# Designing a minibinder against a gammaproteobacterial adhesin

The target is an adhesin from Gammaproteobacteria.

Target sequence: MPPDYRGQVSYKDGVEVPHGTKGSVRPDFCNGTTCSIEVKNYDIGKYADNLINNISKQAIERQKHLPNGMQQQVRIDVRGQHLSALQEFKIIRGIVQKSNGIIKREHIRFITK

Starting binder sequence: NKEELRKRLMRLFAEAMKDGDPDIVEFFRAFYILYKEEEEKMDEDEIEFIIEFVEKFARRYRR

This is the structural model for those sequences.
Amino acid sequence: MPPDYRGQVSYKDGVEVPHGTKGSVRPDFCNGTTCSIEVKNYDIGKYADNLINNISKQAIERQKHLPNGMQQQVRIDVRGQHLSALQEFKIIRGIVQKSNGIIKREHIRFITK
Amino acid sequence: NKEELRKRLMRLFAEAMKDGDPDIVEFFRAFYILYKEEEEKMDEDEIEFIIEFVEKFARRYRR
Repeated sequence: MPPDYRGQVSYKDGVEVPHGTKGSVRPDFCNGTTCSIEVKNYDIGKYADNLINNISKQAIERQKHLPNGMQQQVRIDVRGQHLSALQEFKIIRGIVQKSNGIIKREHIRFITK
Repeated sequence: NKEELRKRLMRLFAEAMKDGDPDIVEFFRAFYILYKEEEEKMDEDEIEFIIEFVEKFARRYRR
């Protein structure tokens, strides 16, 4: 992660709140402009649609609680799996579409190593 | 503009077919089918995105 990211910060209604606050969200890492979400344990050959839907639904819900203008980055761990160019394209396109643009194309990263 | 991007993408598909490499042909065929199914719904950004992916793959094969 870039050095300005803080881990495990909780947010509710656009402000930082104590960990465990009811109804809060806790992205994996955040800085002043962007929160990064780690996504693991999907078989992308079998469950790409579930991955797309879950990332998108959670991003929409999470955005309600993040500070105004906070962007969301998603890091999808596919180490040990084959990621074809077509599959990569379809997953990125699906997430951007189903999150209603909350997650932007340039903020989707695949971790292959 | 959208029409220029469409022309550029179609040129990429045509160029791939000249090579005759089965792996390149199958890759471009898959993207061609996706594009033709979705072209009415694609905006400029999505067409530019598919061009970027296709060009990236073509560069790896055309060293």

Every structure and binding outcome here is predicted by computation, and none is measured.

## Around the target's Phe89 and Arg105

The first variant applies F31I, E46Y and F53H to the starting design, and the prediction is that they weaken binding. In the starting binder, Phe31 on helix 2 and Phe53 on helix 3 both rest against the target's Ala85 and Phe89. The binder's Glu46 forms a salt bridge with the target's Arg93 and a hydrogen bond with its Gln97. The variant cannot be placed reliably on the target, so its new contacts are unknown. The starting design remains the running best.

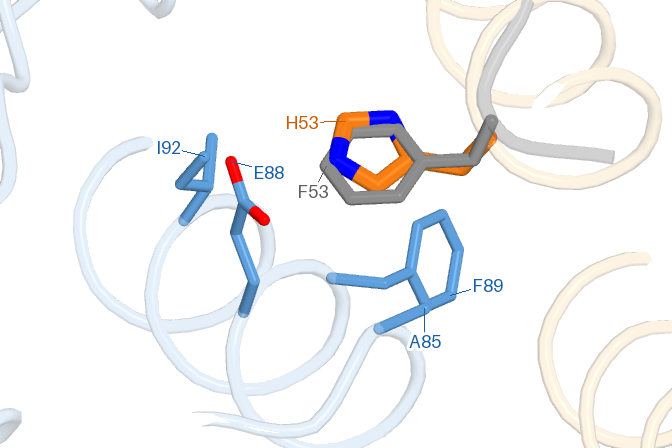
F53H beside the target's Ala85, Glu88 and Phe89, with the old side chain gray, the new one orange and target residues blue. Only one of the repeated predictions is pictured each time, with dashes for its possible hydrogen bonds; some don't hold up in repeat predictions, and the text doesn't count them.

With the running best as the baseline, E38Q, F49V and E52D lower predicted affinity. The binder's Glu38 and Glu52 originally pair with the target's Arg93 and Arg105, respectively, while its Phe49 lies against the target's Phe89, Ile92 and Arg105. No dependable complex emerges for the variant. Glutamine has no charge, valine covers less surface and aspartate has less reach, so any of them could contribute.

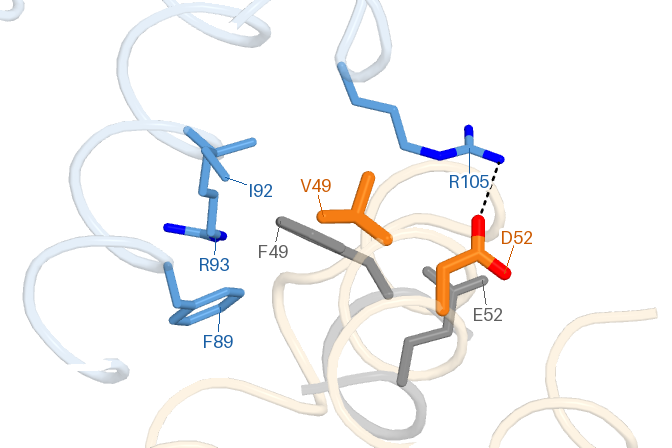
F49V and E52D near the target's Phe89, Ile92, Arg93 and Arg105.

After F31Y, D45Q and E46D, the binder is expected to bind more loosely. These mutations add a hydroxyl to a ring in nonpolar surroundings, neutralize the acid at position 45 that pairs with the target's Arg105, and shorten the one at 46 that reaches the target's Arg93. The resulting binding geometry is uncertain, and the effects cannot be separated.

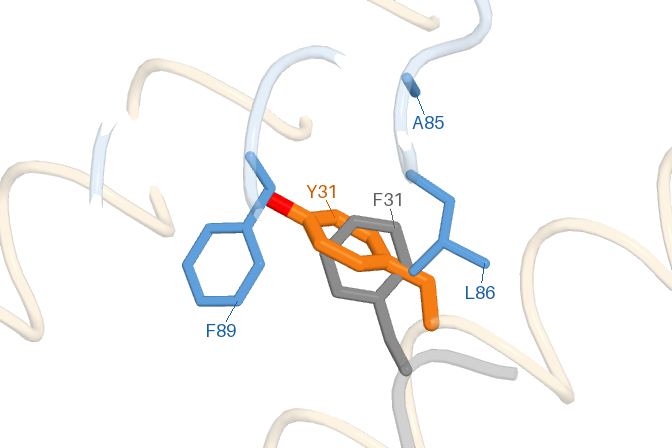
F31Y with the target's Ala85, Leu86 and Phe89.

In silico, F31Q, F49Y and I50M should lower affinity for the target. All three original binder residues touch the target's Phe89. Making the cluster around that ring more polar and more flexible plausibly spoils its fit, although the variant yields no trustworthy arrangement in which to check this.

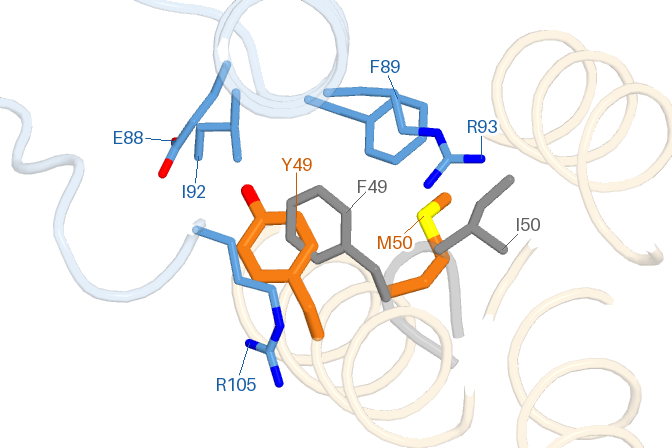
F49Y and I50M near the target's Phe89, Ile92 and Arg105.

The variant with L34F, E38D and E52D is a weaker predicted binder than the running best. The binder's Leu34, which leans on the target's Phe89, becomes bulkier, and the acids paired with the target's Arg93 and Arg105 each lose a methylene group. Where the variant sits is unresolved. Charge and hydrophobic character are conserved, which suggests that shape or reach matters here.

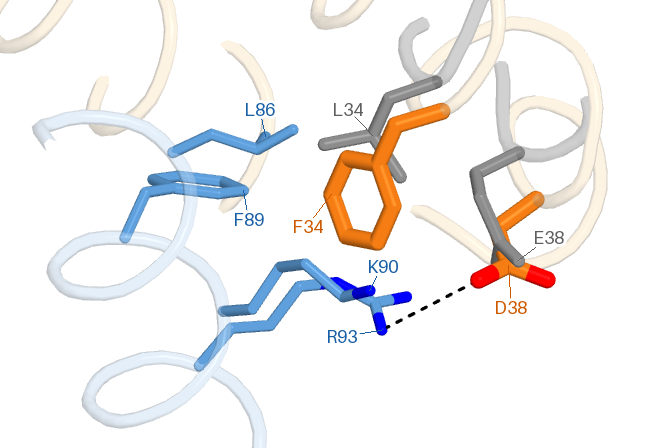
L34F and E38D with the target's Leu86, Phe89, Lys90 and Arg93.

## The acids facing the target's Arg93

The prediction for E46R alone is weaker binding. The binder's Glu46 complements the target's Arg93 and hydrogen bonds to its Gln97, whereas arginine brings a positive charge toward another positive charge. Repulsion is a reasonable inference, though the variant has no well-defined position on the target.

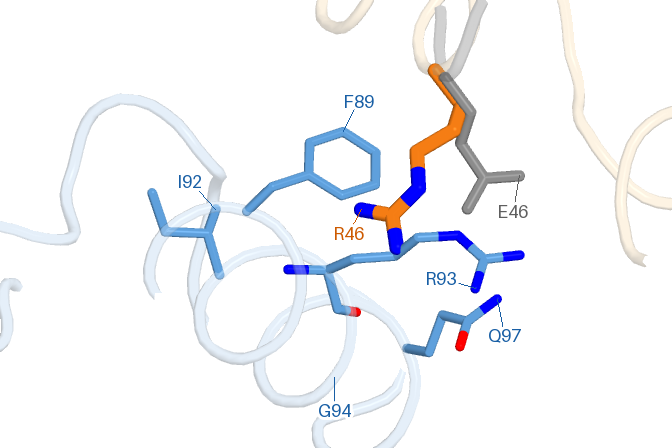
E46R, with the variant laid onto the earlier design's pose, near the target's Phe89, Arg93 and Gln97.

Relative to the running best, E46Y alone lowers computed affinity. Tyrosine introduces no like charge, but it cannot keep the salt bridge to the target's Arg93, and no reliable complex is found. In this background it apparently offers too little in exchange for the glutamate's interactions.

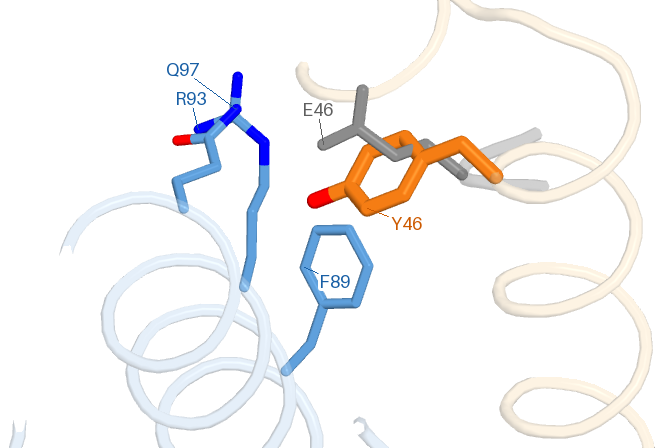
E46Y beside the target's Phe89, Arg93 and Gln97.

After E38S, E48D and E52A, the binder is predicted to hold the target more loosely. The binder's Glu48 has no lasting target contact, while its Glu38 and Glu52 pair with the target's Arg93 and Arg105. Losing one or both of those charges is the likelier explanation, but the variant's placement is too uncertain to confirm it.

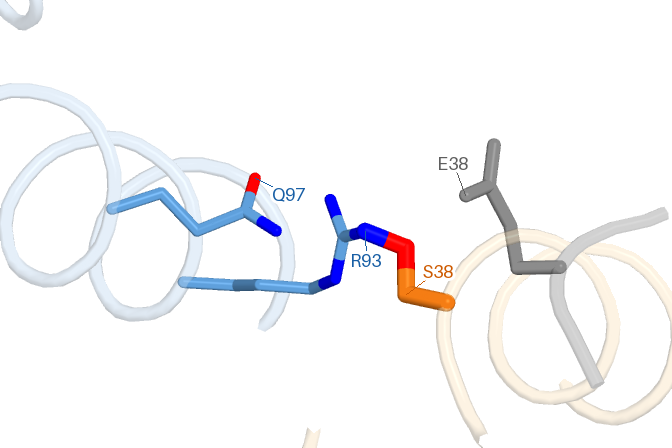
E38S with the target's Arg93 and Gln97.

In silico, M42L, E46I and F53Y should reduce affinity. The binder's Met42, in a loop, only grazes the target's Arg93. The other mutations remove an acid paired with that arginine and add a hydroxyl to the ring lying against the target's Ala85, Glu88 and Phe89. Those look more consequential, though the new contacts cannot be established.

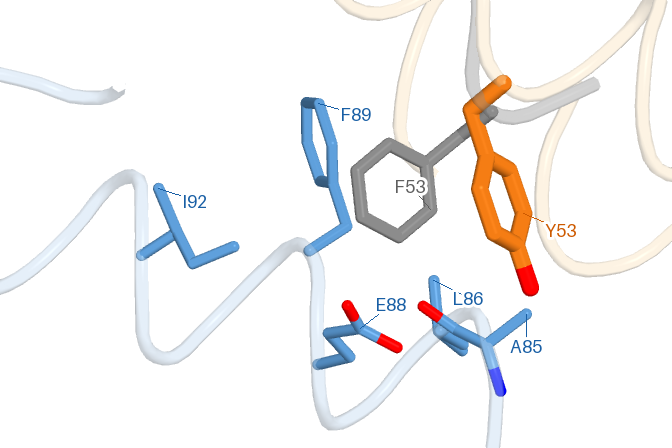
F53Y, with the variant laid onto the earlier design's pose, near the target's Ala85, Glu88 and Phe89.

The variant with F31M, E46L and E48T is modelled as a weaker binder than the running best. It gives up both the binder's aromatic ring at 31 and the salt bridge from 46 to the target's Arg93, and it settles into no convincing complex. Methionine and leucine are hydrophobic, but that property alone does not seem sufficient in this combination.

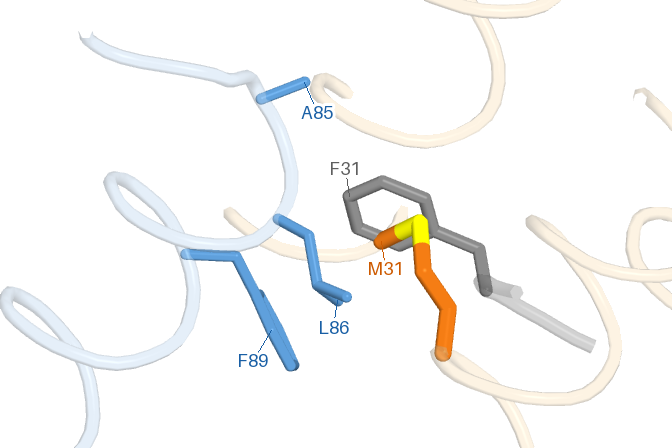
F31M beside the target's Ala85, Leu86 and Phe89.

## The target helix from Ala85 to Arg93

The prediction is that I50L, made on the still unchanged starting design, greatly strengthens binding. Both isoleucine and leucine at this helix 3 position contact the target's Phe89. The differences appear elsewhere: the binder's Leu34 now reaches the target's Leu86, and its Met42 settles against the target's Phe89 and Arg93. Leucine branches one carbon farther from the backbone and generally suits helices better, so it may let the neighboring side chains seat more closely. I50L is carried forward in the new running best.

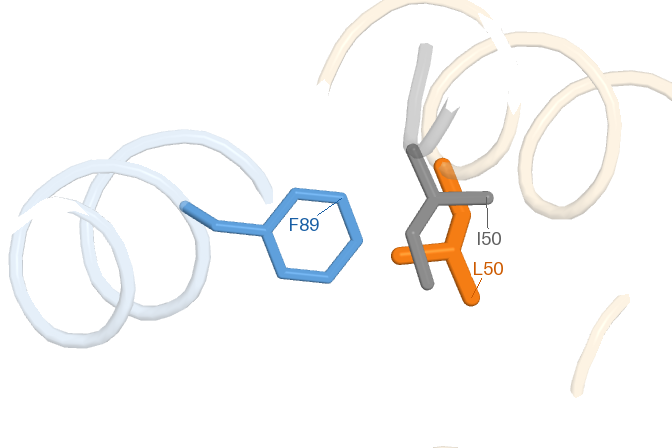
I50L beside the target's Phe89.

With this running best as the baseline, F31H sharply lowers predicted affinity. The binder's Phe31 covers the target's Ala85, Leu86 and Phe89, and with histidine there the complex is no longer dependable. Histidine is aromatic too, but smaller and more polar, so this patch probably prefers a large nonpolar ring. Unlike the earlier changes at position 31, this one is tested alone.

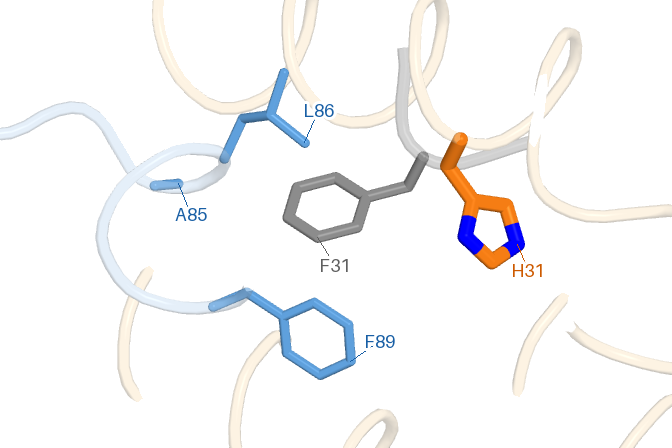
F31H with the target's Ala85, Leu86 and Phe89.

After L34Y, the binder is expected to bind more tightly. Tyrosine keeps the leucine's contacts with the target's Leu86 and Phe89, extends to its Lys90 and hydrogen bonds to its Arg93. The binder's Met42 loses its recently gained contacts, and its Glu46 no longer rests against the target's Gln97. A ring with a polar tip seems to suit this boundary between nonpolar and charged surface well enough to outweigh those losses. L34Y joins I50L in the running best.

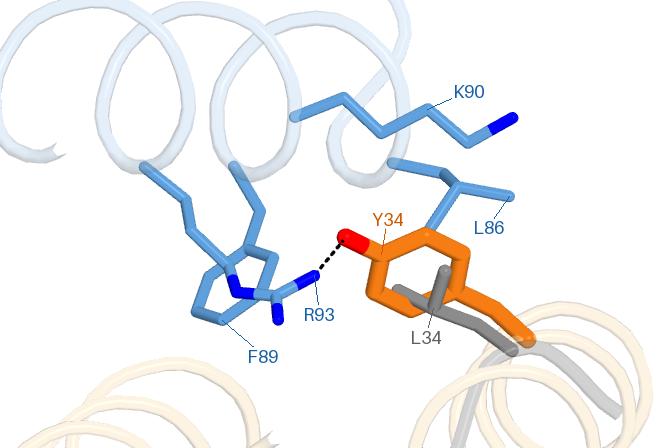
L34Y among the target's Leu86, Phe89, Lys90 and Arg93.

In silico, A30M, E38M and F49I should lower affinity substantially. The binder's Ala30, which just brushes the target's Leu86, becomes much longer, and position 38 loses the charge that pairs with the target's Arg93. Position 49 loses the ring that spans the target's Phe89, Ile92 and Arg105. Without a credible bound structure, no single mutation can be blamed.

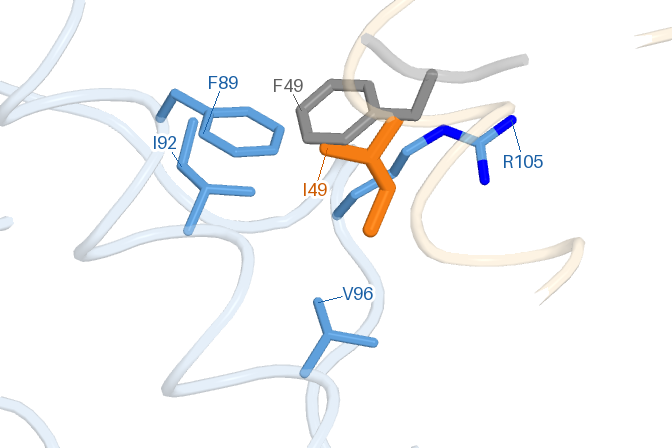
F49I near the target's Phe89, Ile92, Val96 and Arg105.

## The margins of the interface and the scaffold behind it

The variant with A30V, E52D and F57K is a stronger predicted binder than the running best. The binder's Val30 makes full contact with the target's Leu86, which alanine hardly reaches. Its Lys57 trades the phenylalanine's contact with the target's Ala85 for a salt bridge to the target's Glu88. Either could explain the gain. Binder position 52 has no persistent target contact in this background, with either acid, so E52D may be a passenger. All three mutations are carried forward.

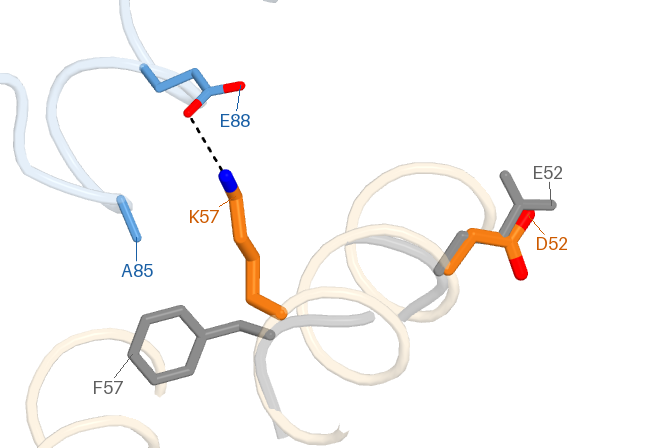
F57K and E52D, with the target's Ala85 and Glu88.

The prediction is that R11A, V54L and K56R greatly weaken binding. None of these binder positions, on helices 1 and 3, consistently touches the target before or after mutation. Yet the binder's Phe31 loses the target's Ala85, Leu86 and Phe89, while its Asp23 meets the target's Ser84 and Ala85 and hydrogen bonds to the latter's backbone. This suggests a shift in how the binder sits, though the contacts do not reveal its cause.

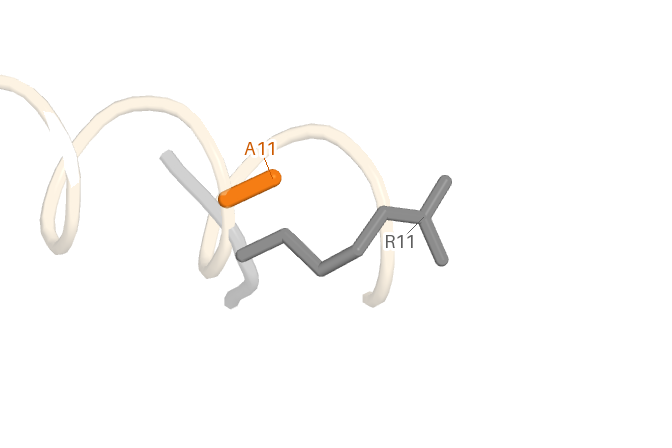
R11A, with the old binder laid onto the new pose and no target residue close enough to draw.

Compared with the running best, L5A, F27L and K41R keep computed affinity near baseline. Binder position 5 stays clear of the target, and its Leu27 only skims the target's Ala85, which phenylalanine contacts more fully. The binder's Arg41 gains a backbone hydrogen bond with the target's Arg93, and its Lys57 picks up contact with the target's Ala85. Small losses and gains may cancel, and the mutations are not kept.

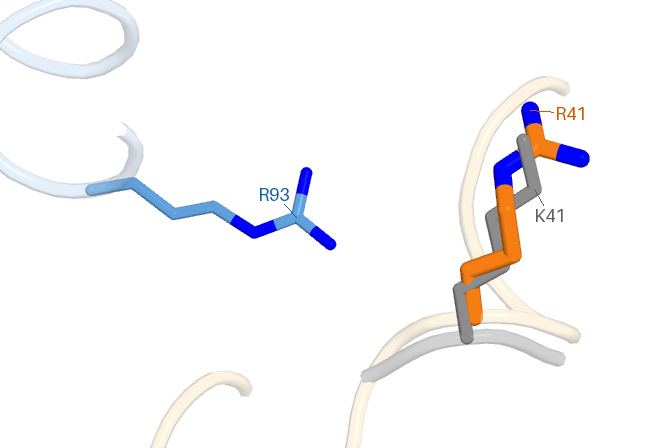
K41R beside the target's Arg93.

After I24V, E37P and K41R, the binder is predicted to bind far more loosely. None of the new helix 2 residues stays in contact with the target. The binder's Phe31 again leaves its patch, and its Phe27 now meets the target's Leu86 and Phe89. Proline lacks the amide hydrogen needed for helical hydrogen bonding, so distortion by E37P is a plausible cause, although it is not tested alone.

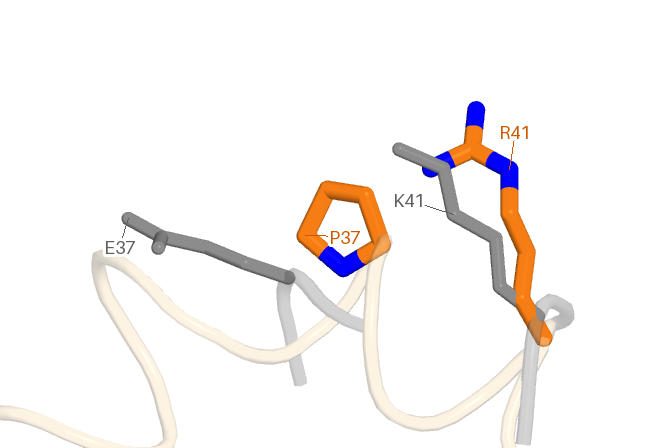
K41R and E37P, with the old binder laid onto the new pose and no target residue close enough to draw.

In silico, E46W should leave affinity about the same. The binder gives up the glutamate's salt bridge to the target's Arg93 and hydrogen bond to its Gln97, but tryptophan spreads across the target's Phe89, Ile92, Arg93, Val96 and Arg105. That broad contact may repay the lost polar interactions. The earlier E46Y sits in a different background, so the two aromatic residues cannot be compared directly. The running best keeps Glu46.

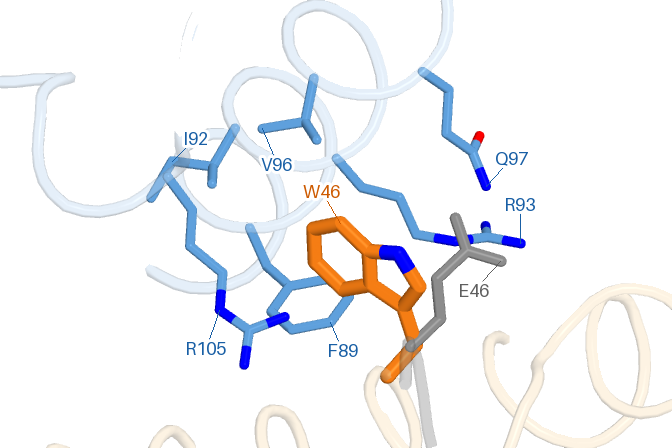
E46W among the target's Phe89, Ile92, Arg93, Val96, Gln97 and Arg105.

## The interface as a whole

The best design overall carries A30V, L34Y, I50L, E52D and F57K. It is predicted to bind far better than the starting design, and its interface is modelled with confidence.

Final binder sequence: NKEELRKRLMRLFAEAMKDGDPDIVEFFRVFYIYYKEEEEKMDEDEIEFLIDFVEKKARRYRR

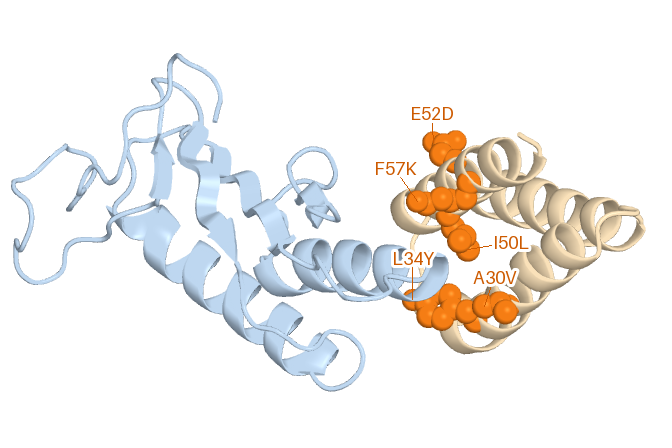
The whole final complex, with the target pale blue, the binder pale orange and the side chains that differ from the start as orange spheres.

The predictions favor a closely fitted hydrophobic cluster around the target's Phe89, built from the binder's Phe31, Tyr34, Phe49, Leu50 and Phe53. Single mutations give the clearest evidence: phenylalanine over histidine at 31, leucine over isoleucine at 50, and tyrosine over leucine at 34, where it also hydrogen bonds to the target's Arg93. Support for phenylalanine at 49 and 53, and for valine at 30 against the target's Leu86, comes only from contacts and combined mutations.

Around this cluster, the predictions favor complementary charges. The binder's Glu38 and Glu46 face the target's Arg93, its Asp45 faces the target's Arg105, and its Lys57 faces the target's Glu88. Only position 46 is tested alone, and there tryptophan can stand in for glutamate in the final background, with no clear predicted gain.

The changes to avoid in the binder are a smaller, more polar side chain at 31, a positive charge at 46, and removal of the interface acids without compensating contacts. Proline within helix 2 and mutations away from the contact surface also call for caution, since both variants that draw the binder's Phe31 off its patch without mutating it suffer large predicted losses.